The starting design was an 85-residue minibinder against a putative transcriptional regulator. It sat with its second and third helices, and the loop after them, against a helix of the target and the neighbouring surface.

Target sequence (possibly one domain of the protein): MNVGKSIKVALAQKGMSQVELSKRMGFTHTWVSALANKKKASTATIEALATQFDMKVSEFIGLGED

Starting design: SSEKLRRLFKRIYDEYGGDEEKAGKAAADAVDELESRIKNGDEEAKELYSDLVDDVVVPSEFIGLDPDNPADKIKIGRIILRKLA

Computed backbone of the complex, before any changes:
């Protein structure tokens, strides 16, 4: 599981910037950048991210797996 | 690391004597200070901020809040205090 990679891939797939994601989630750009460099996150964070990207949790997690 | 972060926000909460709006603003200012320190290469600030991101369990409470809006930023600070202090 690499949540940071999942975020980067999802942003690219959806054509969404880190700034746009930060506004949707109430995060600063710094917060999103820090999150994008992490491998793990809480279940609640993962669910909220998947929701913002209009994905199932399994799909979102799968983006960061190689 | 996580203990240092909790002590920081516990200290903020205690300082304002339960005035949630002032405490929330002070918590938001503390996050801004960490962000400023990170931009200046402060490794301790990076570690504390990483712990903050790890420890804020329910980010759905932040959805719809704008961190550039002063009133919403205070609400974000209050949420952080509720989780960490």
């Amino acid at each position: 599981m690499n949540v940071g990679k999942s975020i980067k891939v999802a942003l690219a797939q959806k054509g969404m910037s880190q700034v746009e994601l930060s506004k949707r989630m109430g995060f600063t750009h710094t917060w999103v950048s820090a999150l994008a460099n992490k491998k793990k996150a809480s279940t609640a964070t993962i669910e909220a991210l998947a929701t913002q990207f209009d994905m199932k949790v399994s799909e979102f997690i799968g983006l960061g797996e190689d | 690391s996580s203990e240092k972060l909790r002590r920081l926000f516990k200290r903020i909460y205690d300082e304002y004597g339960g005035d949630e709006e002032k405490a929330g603003k002070a918590a938001a200012d503390a996050v801004d200070e960490l962000e400023s320190r990170i931009k200046n290469g402060d490794e301790e600030a990076k570690e504390l901020y990483s712990d903050l991101v790890d420890d804020v369990v329910v980010p759905s409470e932040f959805i719809g809040l704008d961190p550039d809006n002063p009133a919403d930023k205070i609400k974000i600070g209050r949420i952080i205090l509720r989780k960490l202090a």

On binder helix 3, Y49, L52, V53 and V56 gathered around the target's W31, while S50 and D54 met the target's K38. Binder residues E35 and Y49 both hydrogen-bonded to target T28. From the binder's loop, P59 rested on target A48, F62 on target F27 and W31, and P67 on target G26, F27 and T28. All structures and outcomes here were computed rather than measured, so real binding may differ.

Trial 1 combined Y49→F in helix 3 with F62→V in the loop, and predicted binding resembled that of the starting design. Without the hydroxyl, F49 still touched target T30 and W31 but made no hydrogen bonds to them or to T28. The smaller V62 reached target F27 but no longer W31. Either these contacts mattered little here or the mutations offset each other. The starting design remained the parent sequence, the best so far and the base for further mutations.

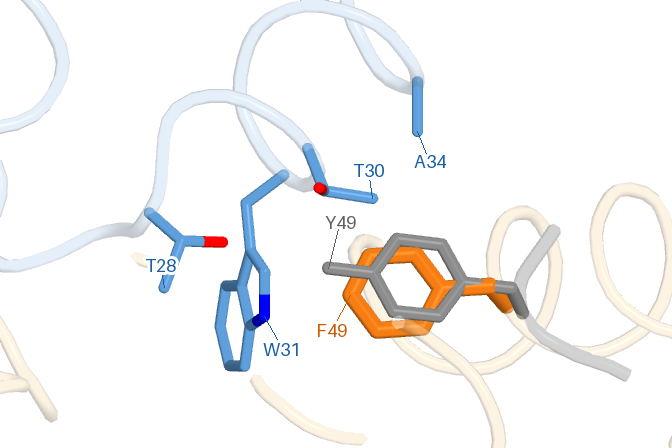
Y49→F, with the old side chain in gray, the new one in orange, and target T28, T30, W31 and A34 in blue. Dashes in these pictures mark polar contacts in a single prediction; the text counts only contacts that most of the models share.

Trial 2 made D54→W in helix 3, and the variant was expected to lose affinity. The aspartate had lain against target K38, whereas the tryptophan could not be placed with confidence. A small acid probably suited the neighbouring lysine better than a bulky ring.

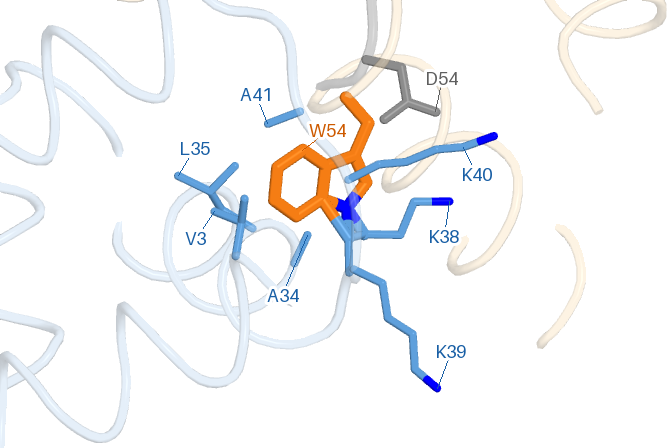
D54→W, with target residues including A34, L35 and K38.

In trial 3, with Y49→N, the modelled binder appeared to bind more tightly. The tyrosine had stretched across target T30, W31 and A34, hydrogen-bonding to T28 and the W31 backbone. The asparagine instead hydrogen-bonded to both the side chain and the backbone of target T30. Elsewhere, binder I38 reached target T30, binder I63 met target M25, and binder D68 formed a salt bridge with target K23, although binder D54 stopped resting on target K38. A short amide may have matched the threonine while letting the proteins settle closer. Y49→N was carried forward.

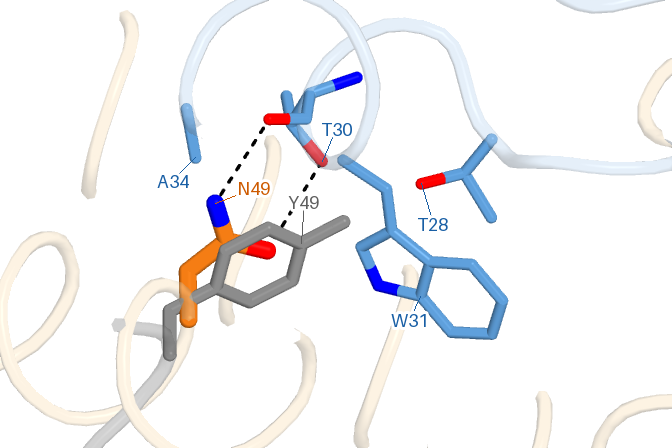
Y49→N, with target T28, T30, W31 and A34.

Trial 4 made E35→D in helix 2, and computed binding trailed that of the parent sequence. The aspartate kept the glutamate's contact with target T30 and added a hydrogen bond to it. However, binder I38 lost touch with that threonine, and binder N49 lost its packing and its bond to the threonine side chain. The new bond seems to have cost its neighbours more than it supplied.

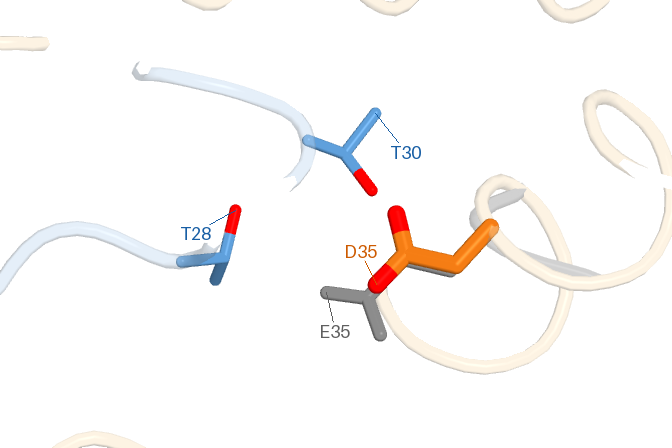
E35→D, with target T28 and T30.

Trial 5 made V57→Y, in the loop just after helix 3, and the variant was predicted to gain a great deal of affinity. The valine had touched target F27 and W31. The tyrosine kept both and extended to target M25, lying against it and hydrogen-bonding to its backbone. The ring probably filled out this hydrophobic patch, with the hydroxyl anchoring its far end. Binder E35 also gained hydrogen bonds to target H29 and T30, while binder V53 drew away from target L35 and K38. The mutation joined Y49→N in the parent sequence.

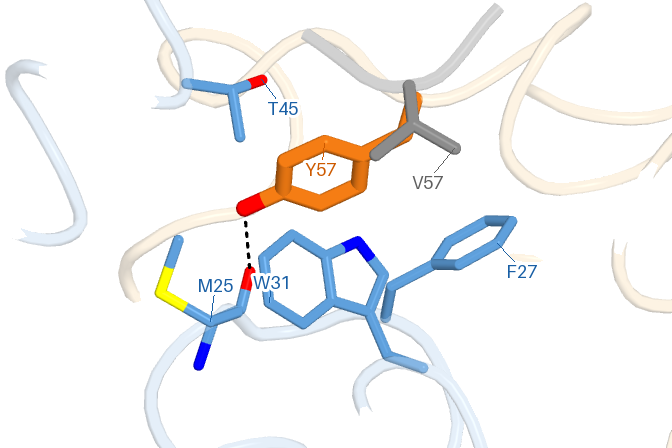
V57→Y, with target M25, F27, W31 and T45.

In trial 6, with L65→V in the loop, the binder appeared to bind far less tightly in the prediction. The leucine had only grazed target K23 and G26, and the valine sat more firmly on G26, which hardly explains the loss. Farther away, binder E35 traded its hydrogen bonds with target H29 for one with T28, and binder L52 left target F27, suggesting a shift in how the binder was seated.

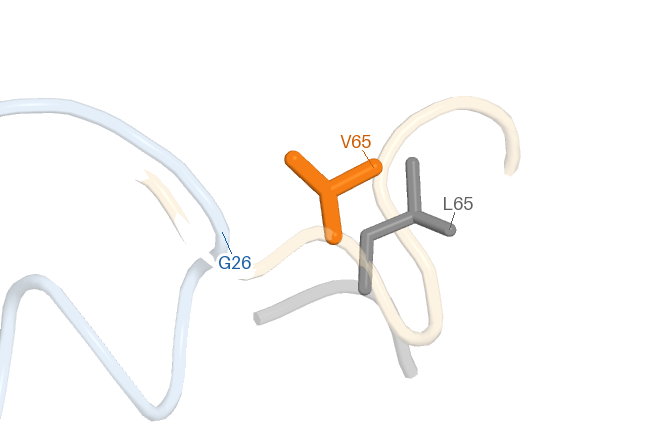
L65→V, with target G26.

Trial 7 paired E35→D with Y57→A, and predicted binding fell far behind that of the parent sequence. The aspartate merely brushed target T30, giving up the glutamate's hydrogen bonds to H29 and T30. The alanine still touched target F27 but could not reach M25 or W31. Both side chains had been shortened away from their partners, and the loss could not be divided between them.

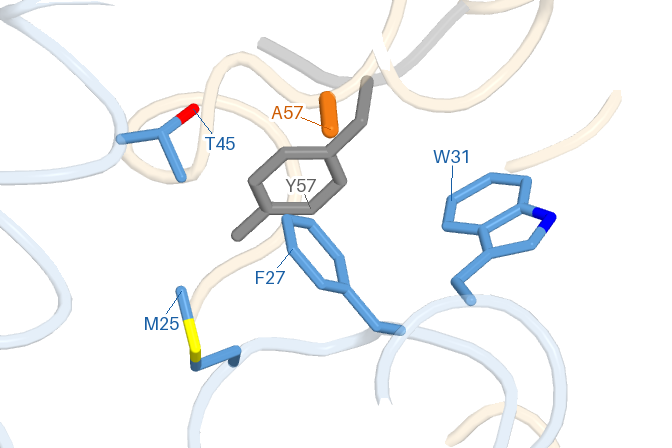
Y57→A, with target M25, F27, W31 and T45.

Trial 8 combined N49→Y with Y57→I, and the variant was expected to lose much of its affinity. The restored tyrosine bonded to target T28 and the W31 backbone in place of T30, and binder E35 likewise turned from target H29 and T30 to T28. The isoleucine covered target F27 and W31 but made no contact with M25. Both positions thus behaved much as they had before trials 3 and 5, and either could have contributed.

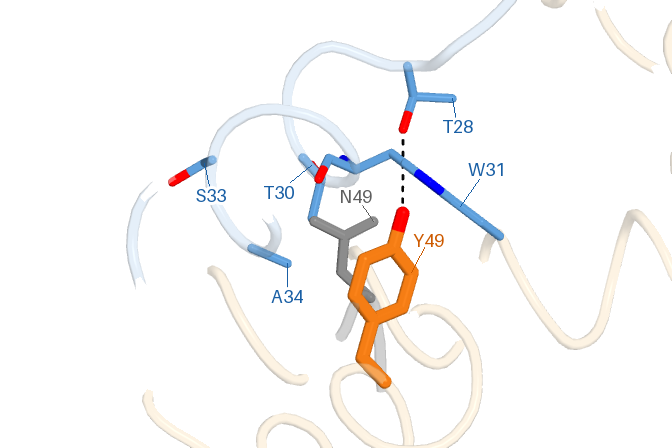
N49→Y, with target T28, T30, W31, S33 and A34.

In trial 9, with F62→V alone, the modelled binder appeared to bind much more weakly. The phenylalanine had lain against target G26 and F27, and no reliable pose emerged for the valine. A broad ring may cover the exposed backbone at a glycine better than a short, branched side chain. Since the same mutation was tolerated alongside Y49→F in trial 1, its cost apparently depended on the rest of the interface.

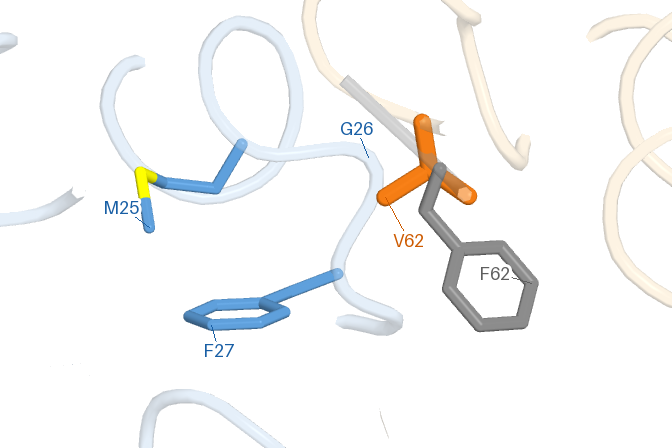
F62→V, with target M25, G26 and F27.

Trial 10 made I76→P in helix 4, and computed binding trailed that of the parent sequence by a wide margin. The isoleucine had leaned on target F27, while the proline's placement was uncertain. Proline lacks the backbone NH needed for helical hydrogen bonding, so damage to the helix may have mattered more than the missing contact.

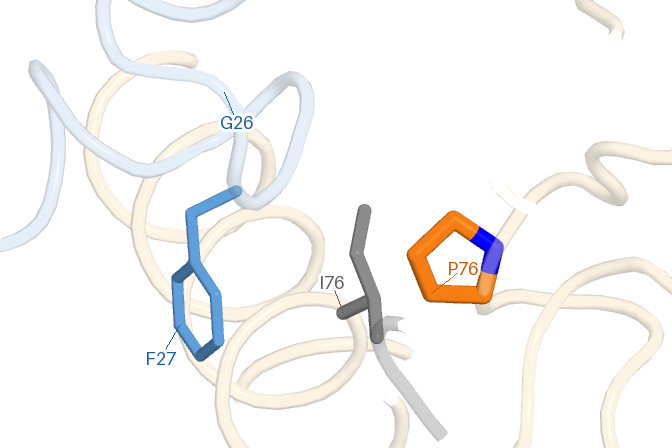
I76→P, with the variant laid onto the earlier design's pose beside target G26 and F27.

Trial 11 made N49→Y by itself, and a large loss of affinity was predicted. The asparagine's hydrogen bonds to target T30 again gave way to tyrosine bonds to T28 and the W31 backbone. Binder E35 again let go of target H29 and T30 in favour of T28. This reversal was therefore harmful even with binder Y57 intact, probably because the long side chain displaced the polar network around the target's T30.

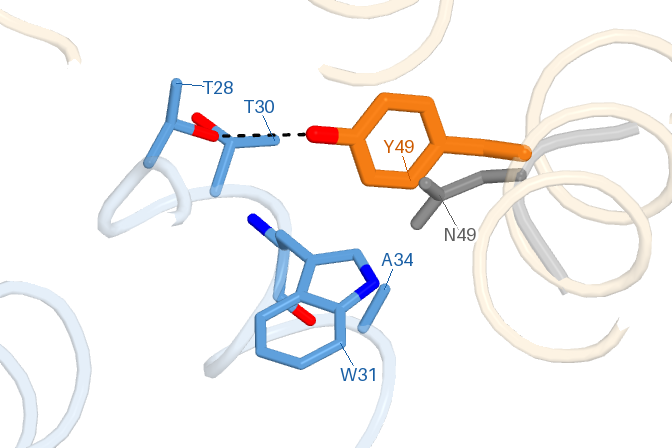
N49→Y, with the old binder laid onto the new pose beside target T28, T30, W31 and A34.

In trial 12, with F62→Q, the binder was computed to hold the target far less tightly. The ring's contacts with target G26 and F27 had no clear replacement, as the glutamine could not be positioned reliably. Together with trial 9, this suggested that in this parent sequence neither a small hydrophobic residue nor a flexible polar one could stand in for phenylalanine.

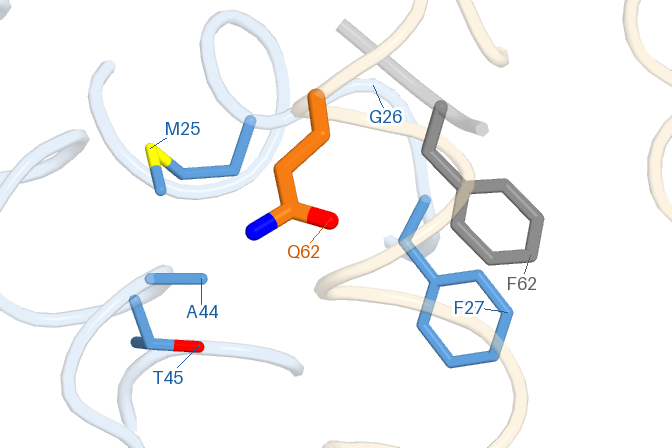
F62→Q, with the variant laid onto the earlier design's pose beside target M25, G26, F27, A44 and T45.

Trial 13 combined E33→D in helix 2 with I76→T in helix 4, and predicted binding surpassed that of the parent sequence. Binder position 33 had no stable contact with the target before or after. The threonine gave up the isoleucine's contact with target F27 and only skimmed T28. Along binder helix 3, N49 gained a hydrogen bond to target W31, L52 moved from target F27 to W31, and the S50 backbone bonded to target K38. Binder E35 lost its bonds to the side chains of target H29 and T30. The benefit may have come from this resettling, but neither mutation could be credited alone. Both were carried forward.

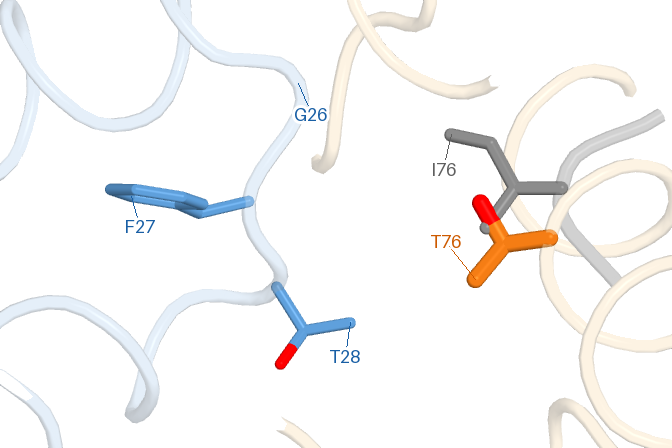
I76→T, with target G26, F27 and T28.

Trial 14 made L65→K, and the variant was expected to lose affinity heavily. Like the leucine, the lysine scarcely reached target K23 and G26. Binder P67 slid from target H29 to F27, and binder E35 lost its bond to the target's H29 backbone. Direct contacts again offered little explanation. With valine also unfavourable, the leucine may have served to shape the binder's loop.

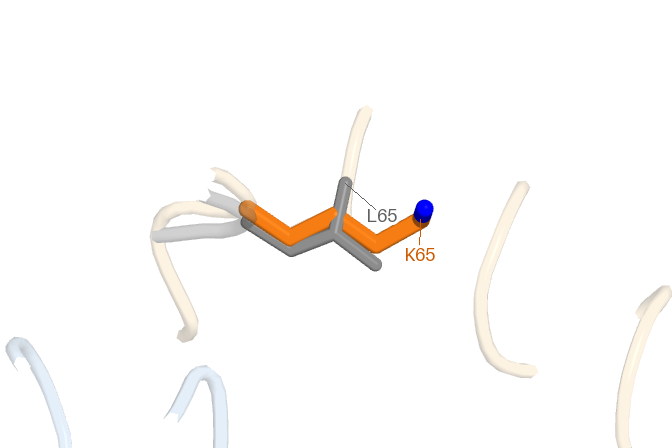
L65→K, with no target residue close enough to be drawn.

In trial 15, with E35→H in helix 2 and P59→I in the loop, the modelled binder appeared to bind much less tightly. The glutamate had bonded to the backbone of target H29 and touched T30, and the proline had rested on target A44 and A48. Neither replacement had a dependable pose. Losing the acid, loosening the loop, or both could have been responsible.

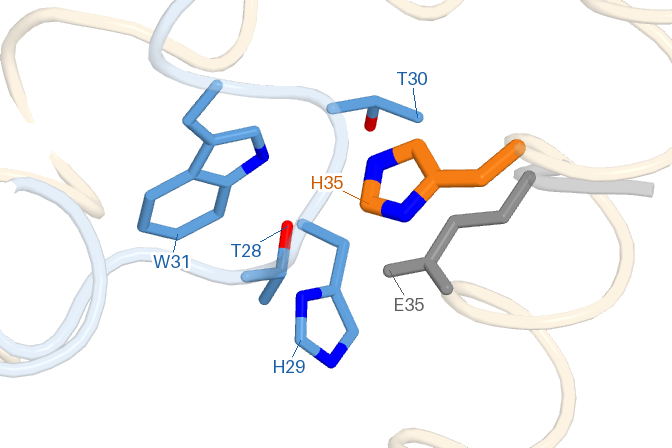
E35→H, with the variant laid onto the earlier design's pose beside target T28, H29, T30 and W31.

Trial 16 paired V53→D in helix 3 with Y57→I, and computed binding was far below that of the parent sequence. The valine had covered target W31 and L35, and the tyrosine had spanned target M25, F27, W31 and T45. The new side chains could not be located with confidence. The pair plausibly put a charge on a hydrophobic surface while removing a backbone anchor, though their effects were not separated.

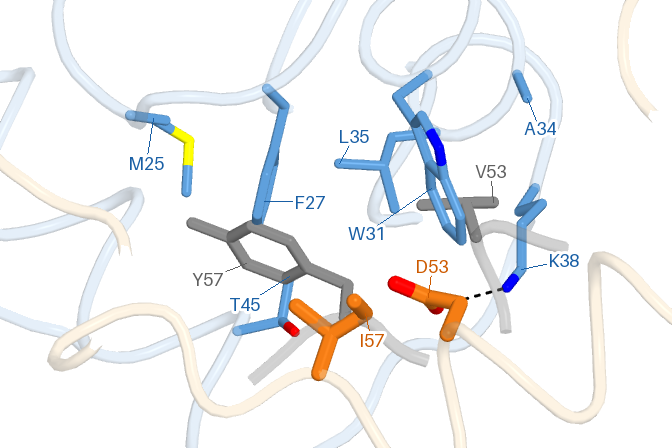
Y57→I and V53→D, with target residues including M25, F27, W31, L35 and K38.

Trial 17 made A71→E in helix 4, and the variant was predicted to keep about the affinity of the parent sequence. Neither residue made lasting contact with the target, which probably explains the tolerance. Binder E35 lost its bond to the backbone of target H29 at no evident cost, so that bond alone seemed not to be decisive. The mutation was not kept.

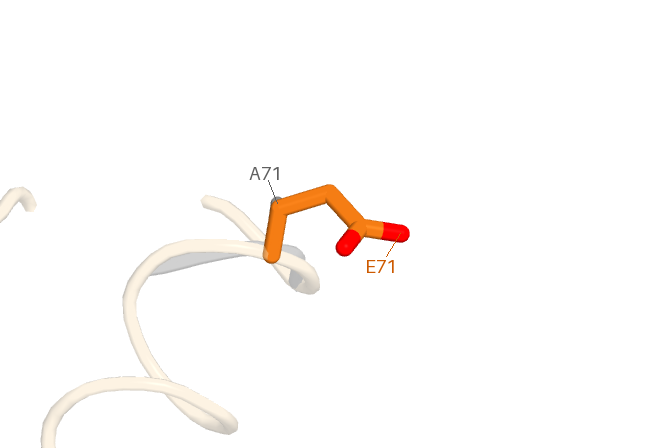
A71→E, with no target residue near enough to be drawn.

In trial 18, with V53→R, the binder appeared far more weakly bound in the prediction. The arginine still lay against target W31 and L35, as the valine had, but brought a positive charge close to target K38. The binder's S50 backbone lost its bond to that lysine, binder N49 lost its bond to the backbone of target T30, and binder I38 left the same threonine. Repulsion and extra bulk may both have unsettled helix 3.

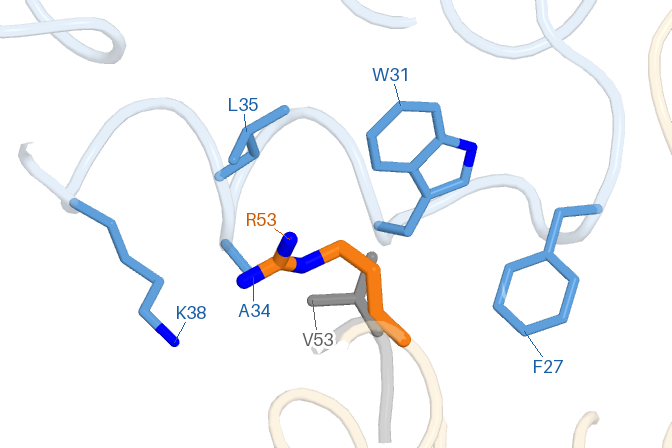
V53→R, with target F27, W31, A34, L35 and K38.

Trial 19 made V53→D alone, and predicted binding trailed far behind that of the parent sequence. The aspartate stayed on target W31 and formed a salt bridge with K38, but lost the valine's contact with L35. On binder helix 2, V31, E35 and I38 lost contacts with target T28, H29 and T30, respectively. Since both charges fared badly, the site probably called for a compact hydrophobic residue, and a salt bridge did not make up for its absence.

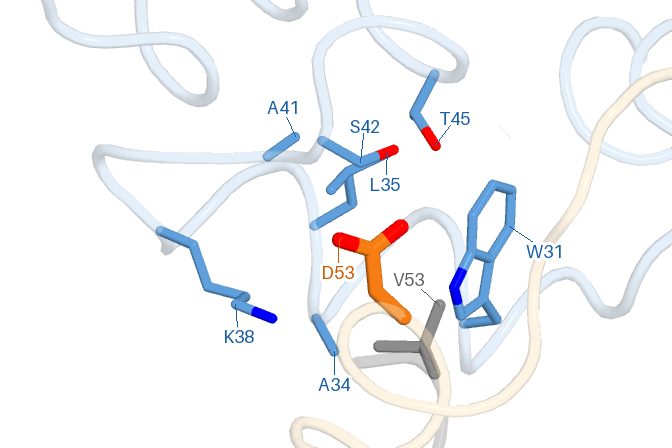
V53→D, with target residues including W31, A34, L35 and K38.

The best design overall came from trial 13. It carried E33→D, Y49→N, V57→Y and I76→T, and was predicted to bind far better than the starting design, with a confidently modelled interface.

Final design: SSEKLRRLFKRIYDEYGGDEEKAGKAAADAVDDLESRIKNGDEEAKELNSDLVDDVYVPSEFIGLDPDNPADKIKTGRIILRKLA

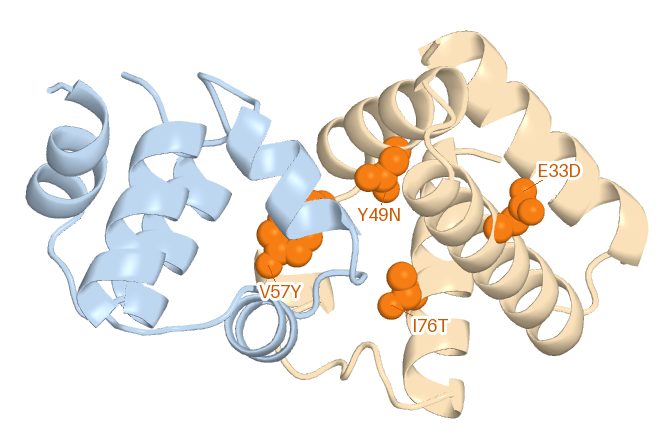
The whole final complex, with the target in pale blue, the binder in pale orange, and the side chains that differ from the start as orange spheres.

For this target, the predictions favoured hydrophobic cover over M25, F27, W31 and L35. On the binder, L52, V53 and V56 supplied aliphatic side chains around the target's tryptophan. A tyrosine at binder position 57 gave the largest gain, spanning the patch and hydrogen-bonding to the backbone of target M25. The binder's loop extended this cover, with P59 on target A44 and A48, the aromatic F62 on target G26 and W31, and I63 on target M25.

Beside that patch, the predictions favoured polar side chains of a suitable length: asparagine at binder position 49 to bond with target T30 and W31, and glutamate rather than aspartate at position 35, facing target H29 and T30. The binder's acidic D54 and D68 paired with target K38 and K23, respectively. Threonine at binder position 76 was favoured together with aspartate at 33, though neither was tested alone.

The predictions argued against either charge at binder position 53, tyrosine at 49, tryptophan at 54 and proline at 76 in helix 4. Once N49 and Y57 were in place, they also disfavoured every variant that replaced the binder's Y57, F62 or L65, even though that leucine hardly met the target.